The surface this binder covers is an exposed, glutamate-rich strand of the target, together with nearby strands and loops bearing hydrophobic side chains. The target is a DUF2283 domain-containing protein from Cyanobacteriota, and its partner is a 94-residue minibinder. All structures and changes in binding described here are computed, and none has been checked by experiment.

Target sequence: MKINYNSIEKTAYIELFSSEIIESEEVTSGIVYDFDAQEKIVGIELYHIEKLSIEELKSLYQVLETREEKQQLSDFLTSLIAVQAA

Starting binder sequence: MVIFRMRFYLEVVDRDGNVRTREATAVLVEDDDGRKYLVFRAEGEGELRAEVEVTEEDLRRVFKEMRERLREKYLLVDDDAIDRLARSFIRAVQ

The predicted pose of the binder on its target:
Amino acid sequence: MKINYNSIEKTAYIELFSSEIIESEEVTSGIVYDFDAQEKIVGIELYHIEKLSIEELKSLYQVLETREEKQQLSDFLTSLIAVQAA
Amino acid sequence: MVIFRMRFYLEVVDRDGNVRTREATAVLVEDDDGRKYLVFRAEGEGELRAEVEVTEEDLRRVFKEMRERLREKYLLVDDDAIDRLARSFIRAVQ
Repeated sequence: MKINYNSIEKTAYIELFSSEIIESEEVTSGIVYDFDAQEKIVGIELYHIEKLSIEELKSLYQVLETREEKQQLSDFLTSLIAVQAA
Repeated sequence: MVIFRMRFYLEVVDRDGNVRTREATAVLVEDDDGRKYLVFRAEGEGELRAEVEVTEEDLRRVFKEMRERLREKYLLVDDDAIDRLARSFIRAVQ
């Protein structure tokens, strides 16, 4: 799982798989799921990540299948909170 | 032929002054002649169609035009939704 963060735009992209994206769905303001031809989520787009609610952030964990992915997300979110608190 | 489809939501002010959420879709299609079109539909509105070159510059141009045409019909409450749409399309077609 790859996470790319743009600190200027406050956007992030989580690449789960490198498959071709054929459909996207905005599930709430600022969270977009990207799908391949087999209807598998292959990417997650996050906009205005500092404005997402705790419930919206928790929803991302439900999409992740492995403990390693969930830990990587937690490490990423913790790094953002630490920067903001400084 | 549909190349890419996105569903998203727009917040608009309706005729009674209430903020409403409208479901919308944007679809990139290719016709039999190889021409590509961006087709935009919003709930309760007609279709908006524009021919595009699939480049970042041209996609940004077309979405900017779509935003301005929507502003002529509606007061958009969440103007960022069109910008997010454009970024998603550029990512998907790279």

The binder's first strand pairs with target residues I22 to E26 through backbone hydrogen bonds, while its second helix lies over target Y13, I21, E45 and Y47. Each trial edits the baseline, meaning the best binder so far, which is initially the starting design.

What does M6→R/Y9→F/T55→D do to the starting design? Predicted binding is reduced. Binder M6 rests against target S24 and V32, a partly hydrophobic spot that may suit a charge poorly. Binder Y9 makes a backbone hydrogen bond to target E26, and T55 has no lasting contact. The variant cannot be placed reliably, so its new contacts are unknown.

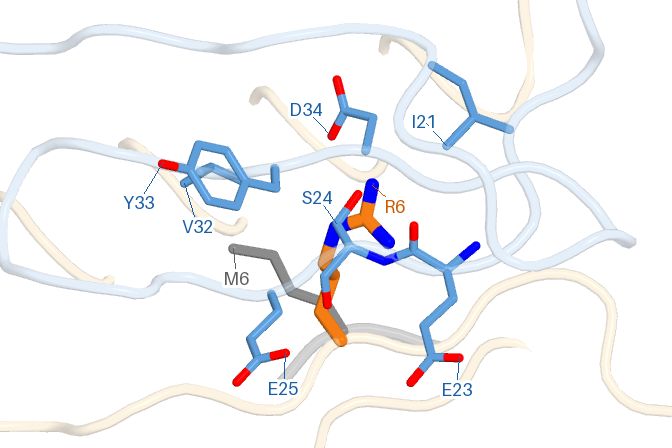
M6→R overlaid on the baseline pose, with the old side chain gray, the new one orange, and target residues including S24, V32 and D34 blue. Throughout, dashed lines are the polar contacts of just the one model drawn; some don't hold up in repeat predictions, and the text doesn't count them.

How does I3→V/M6→H fare? It is expected to hurt, and the binding position becomes uncertain. Binder I3 only grazes target I22, so the likelier cause is trading flexible, nonpolar methionine for a polar ring beside target V32.

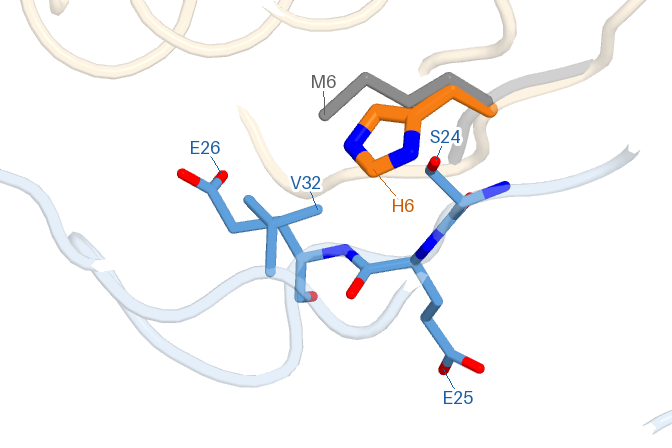
M6→H on the baseline pose, near target S24, E25, E26 and V32.

What follows from E23→P/E30→R, in the binder's second strand? Predicted affinity is higher, and both edits enter the baseline. Neither position touches the target steadily, before or after. Elsewhere, binder R7 gains a salt bridge to target E23, and binder R84 a hydrogen bond to the backbone of target S29. Shedding negative charge may suit this acidic surface, though any effect appears indirect.

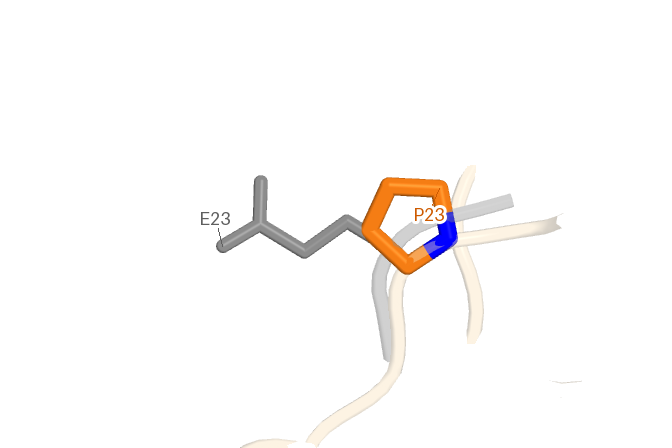
Binder E23→P, with no target residue close enough to draw.

What is the effect of V54→L/R87→N? Predicted binding is essentially unchanged, and the baseline stays. Binder R87 forms a salt bridge with target E9 and leans on target Y47, whereas asparagine just brushes that tyrosine. Binder position 54 makes no steady contact either way. The bridge therefore seems dispensable.

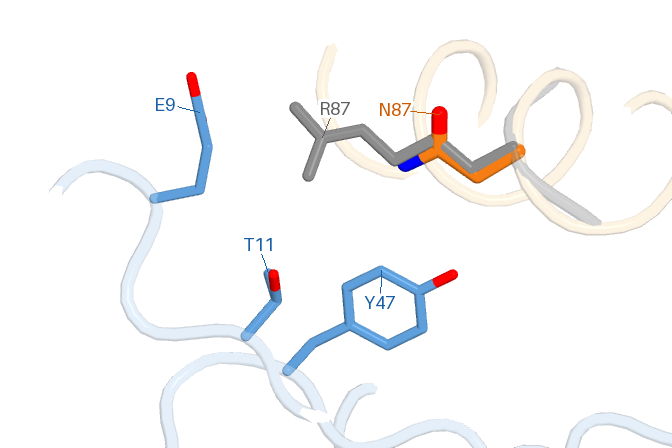
R87→N beside target E9, T11 and Y47.

How does the binder respond to F4→I/D80→N/R84→P? Predicted affinity is far lower, with no dependable placement. In the baseline, F4 covers target I21 through S24, D80 grazes target H48, and R84 forms a salt bridge with target E26. Isoleucine offers less surface than phenylalanine, while proline removes the charge and probably distorts the helix.

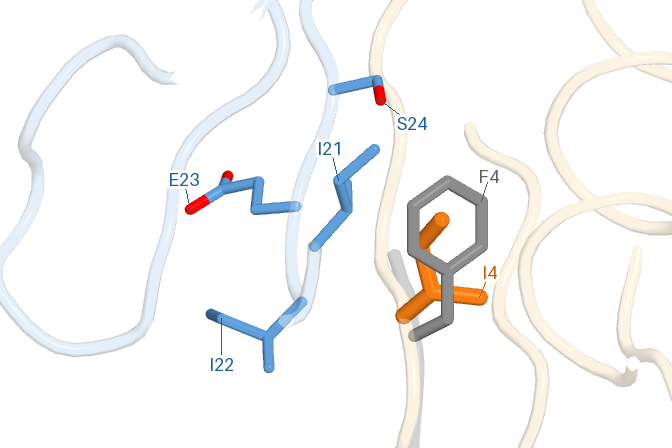
F4→I on the baseline pose, along target I21 through S24.

What happens with R7→L/R84→Q? The pair is expected to hurt badly. Binder R7 and R84 form salt bridges with target E23 and E26, respectively. Neither replacement is charged, which may be why no clear bound arrangement emerges.

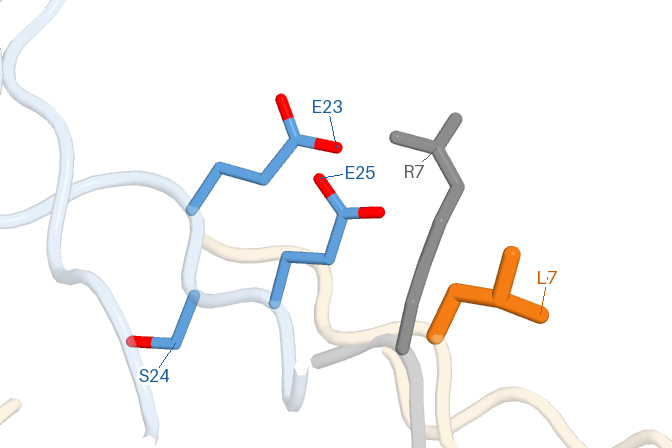
R7→L on the baseline pose, facing target E23, S24 and E25.

And the two histidines of F8→H/R84→H? They are predicted to be very harmful, leaving the complex poorly defined. Both original residues meet target E26, one by packing and one by charge. Histidine is shorter than arginine and mostly neutral, so it is unlikely to preserve the salt bridge.

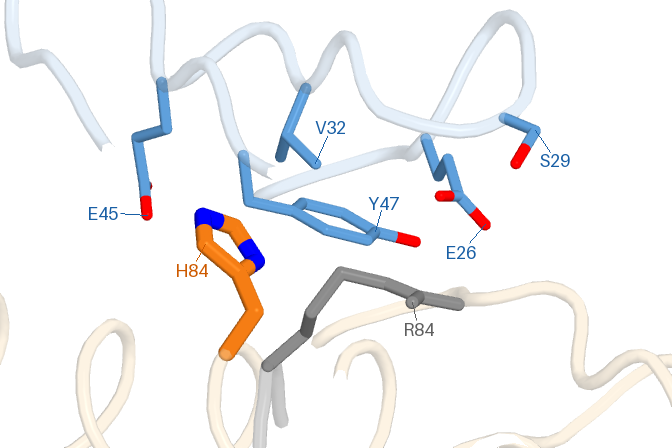
R84→H among target E26, S29, V32, E45 and Y47.

Where does I3→L/M6→S/R7→N lead? Predicted binding is greatly reduced, and the new contacts cannot be established. Serine lacks methionine's reach toward target V32, and asparagine lacks arginine's charge for target E23. Binder I3, with only a glancing contact, probably matters less.

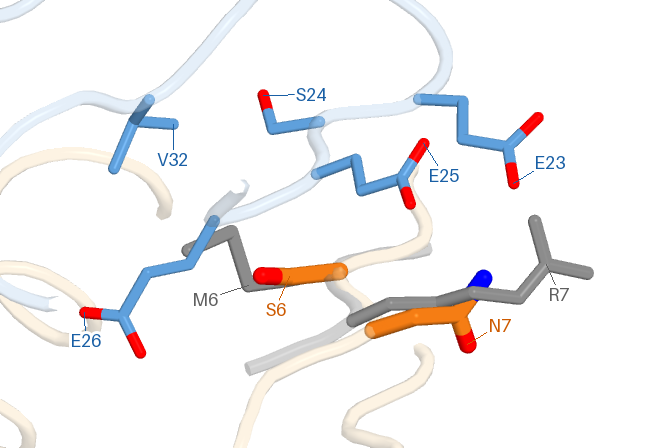
R7→N and M6→S on the baseline pose, near target E23 through E26 and V32.

What about the two amides of M6→Q/R7→N? Predicted affinity is much lower, again without a trustworthy placement. Glutamine roughly matches methionine in length but brings a polar tip toward target V32. Its effect cannot be separated from the loss of binder R7.

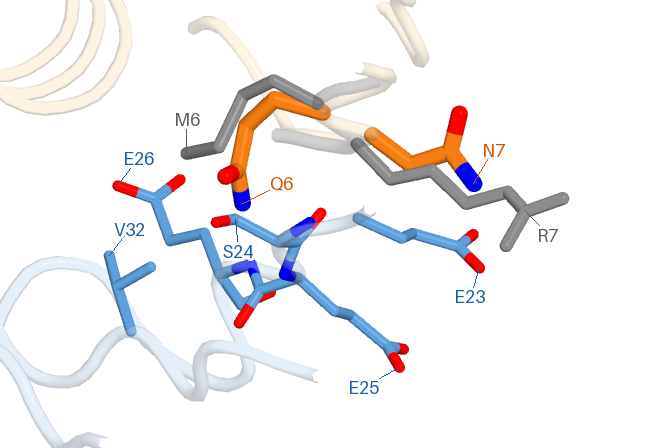
R7→N and M6→Q on the baseline pose, near target E23 through E26 and V32.

How does R5→K/R7→T turn out? It is expected to hurt severely, and the docking is uncertain. Both binder positions pair with the target strand through backbone atoms, which the replacements still possess. Since lysine retains a positive charge, suspicion falls on losing the R7 side chain's contacts with target E23 and E25.

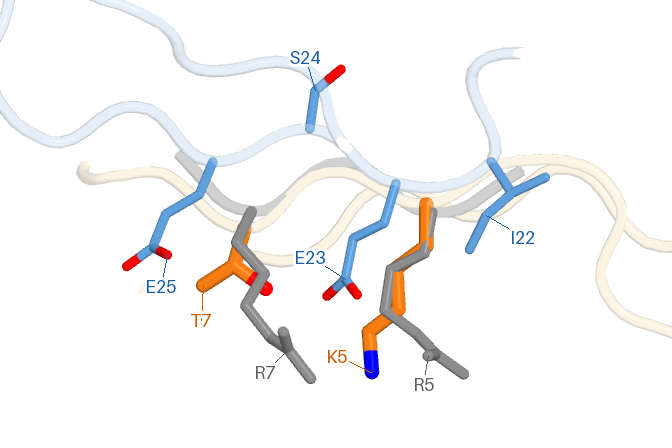
R7→T and R5→K on the baseline pose, opposite target I22 through E25.

What comes of F4→W/R7→H/R84→I? Predicted binding is sharply reduced. Tryptophan may be too bulky for the space along target I21 through S24, and the arginines serving target E23 and E26 both disappear. Without a reliable structure, these explanations remain tentative.

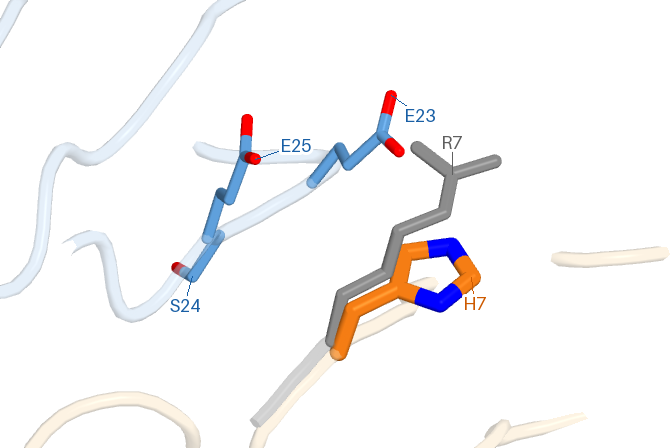
R7→H on the baseline pose, beside target E23, S24 and E25.

How does M6→H/Y9→S/R84→N compare with the baseline? Its predicted affinity is far lower, and its position is unresolved. Asparagine is too short and neutral to copy binder R84, which spans target E26, S29 and Y47. Losing the packing of binder M6 may add to the cost, while the backbone bond from Y9 need not depend on its side chain.

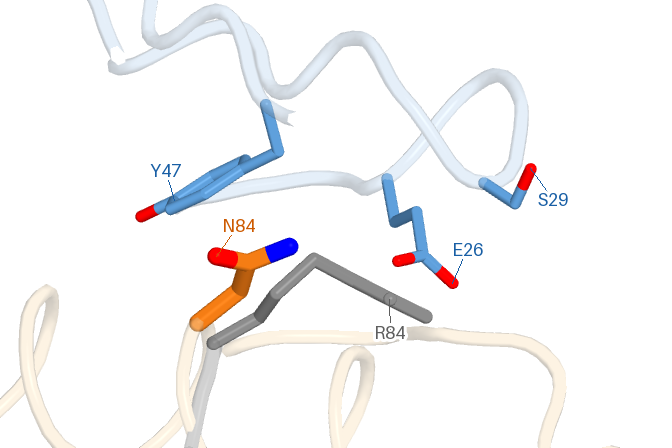
R84→N on the baseline pose, near target E26, S29 and Y47.

What does R7→S/R87→N bring? It is predicted to be very harmful and yields no convincing complex. R87→N belonged to an apparently harmless pair earlier, which points toward binder position 7. Serine can neither stretch along target E25 nor form a salt bridge with target E23.

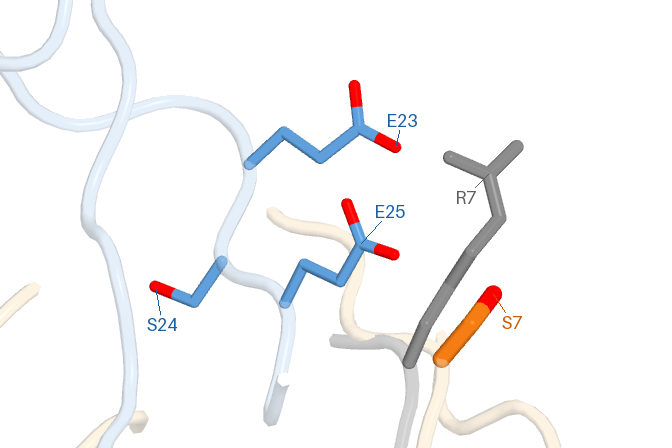
R7→S on the baseline pose, facing target E23, S24 and E25.

What if the edits are R7→G/R91→S? Predicted binding drops steeply, with no well-defined fit. Glycine removes the side chain and may loosen the pairing strand. Serine also gives up the long arm that binder R91 lays over target Y13 and E45.

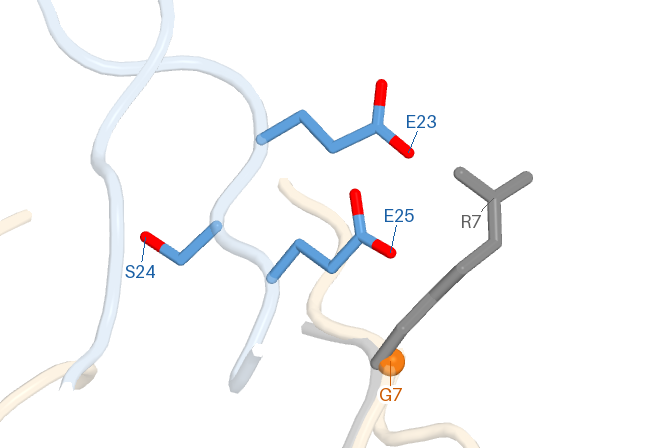
R7→G on the baseline pose, opposite target E23, S24 and E25.

How does F8→L/I82→F/R87→N fare? Predicted binding is improved, and all three edits are carried forward. Leucine sits against target E26 as phenylalanine did. Binder N87 gives up the bridge to target E9 but hydrogen-bonds to target Y47, while binder R91 loses its packing against target E45. Binder position 82 has no steady target contact, so its new ring may act within the fold. No single edit can take the credit.

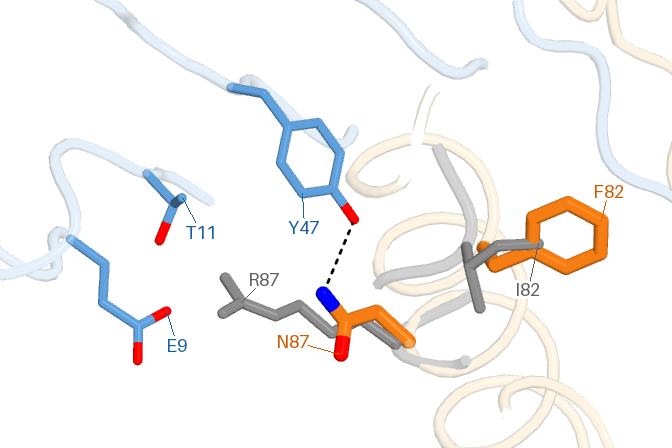
R87→N and I82→F, with target E9, T11 and Y47.

What results from R5→K/R84→K/A92→S? Predicted affinity is much lower, and the binder has no assured placement. Charge is conserved, but lysine may not reproduce the forked arginine tip with which binder R84 can engage target E26 and S29. Serine also adds polarity where binder A92 touches hydrophobic target I21. Binder R5 bonds through its backbone, making that edit a less obvious cause.

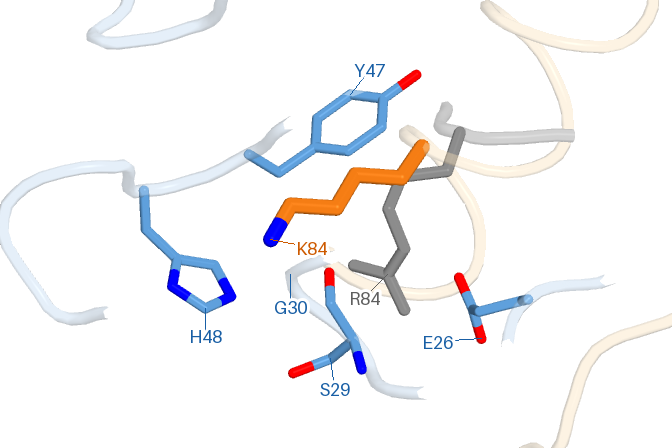
R84→K on the baseline pose, near target residues including E26, S29 and Y47.

And I3→M/R5→Y/R7→Q? This set is expected to hurt greatly, and its contacts are indeterminate. In the current baseline, R7 forms salt bridges with both target E23 and E25, which neutral glutamine cannot do. The other two edits, near target I22, may contribute as well.

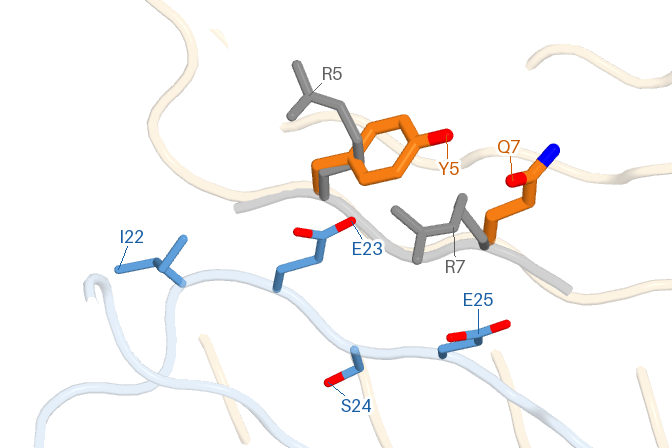
R7→Q and R5→Y on the baseline pose, along target I22 through E25.

What does Y9→R/A42→L do? It is predicted to be helpful, and both edits join the baseline. Binder Y9 only skims target E26, and neither new residue holds a steady contact. Binder D78 gains a hydrogen bond to target S29, and binder R84 exchanges its packing and backbone bond at that serine for a different hydrogen bond to it. Binder L8 leaves target E26. These shifts do not clearly explain the gain, though added positive charge might.

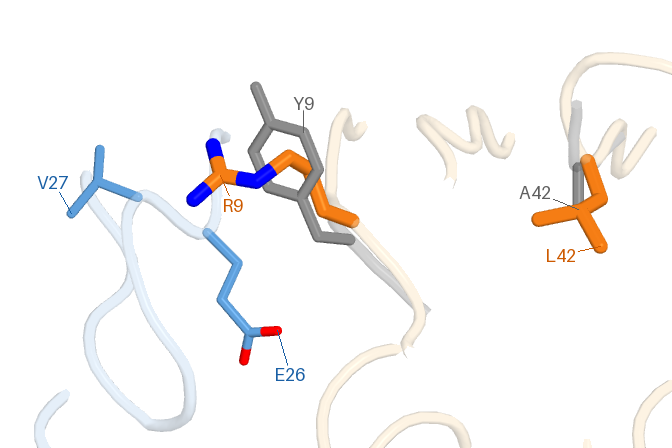
Y9→R and A42→L, with target E26 and V27.

How does F4→K/R9→M/R84→H turn out? Predicted binding is reduced, so the baseline stands. Lysine touches target I22 and hydrogen-bonds to target S24, but lacks phenylalanine's broad coverage. Histidine engages target E45 and Y47 without arginine's bonds to target E26 and S29. Binder M9 and L8 pick up contacts with target E26, apparently too little compensation, as binder D78, N87 and R91 also lose polar bonds to the target.

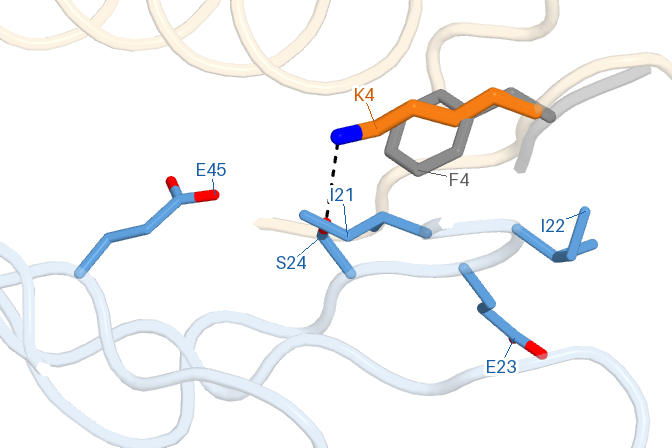
F4→K with target I21 through S24 and E45.

The best design overall carries F8→L/Y9→R/E23→P/E30→R/A42→L/I82→F/R87→N. Its predicted binding is greatly improved over the start, and its interface is modelled with confidence.

Final binder sequence: MVIFRMRLRLEVVDRDGNVRTRPATAVLVRDDDGRKYLVFRLEGEGELRAEVEVTEEDLRRVFKEMRERLREKYLLVDDDAFDRLANSFIRAVQ

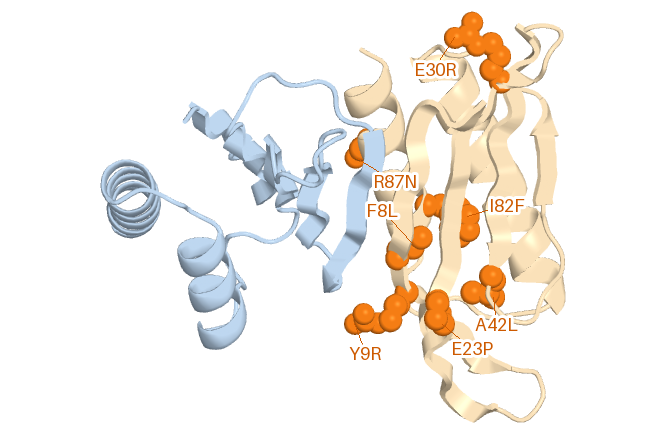
The whole final complex, with the target pale blue, the binder pale orange, and side chains that differ from the start as orange spheres.

The predictions favor a binder strand that pairs with target I22, S24 and E26 through the backbone of positions 5 and 7. Around that pairing, they favor phenylalanine at binder position 4 for broad packing, nonpolar methionine at 6 against target V32, and arginine at 7 for target E23 and E25. On the helix, they favor arginine at 84 for target E26, S29 and Y47. Binder N87 and S88 add hydrogen bonds to target Y47 and E45, while binder R91 and the small A92 cover target Y13 and I21.

Because the edits come in groups, each individual preference is an inference. Still, every trial replacing binder F4, M6, R7 or R84 lowers predicted affinity, and the gains come from edits at the rim of the interface or away from it. The predictions thus argue against polar side chains at 6, neutral ones at 7, and substitutes for F4 or R84, even ones that look conservative.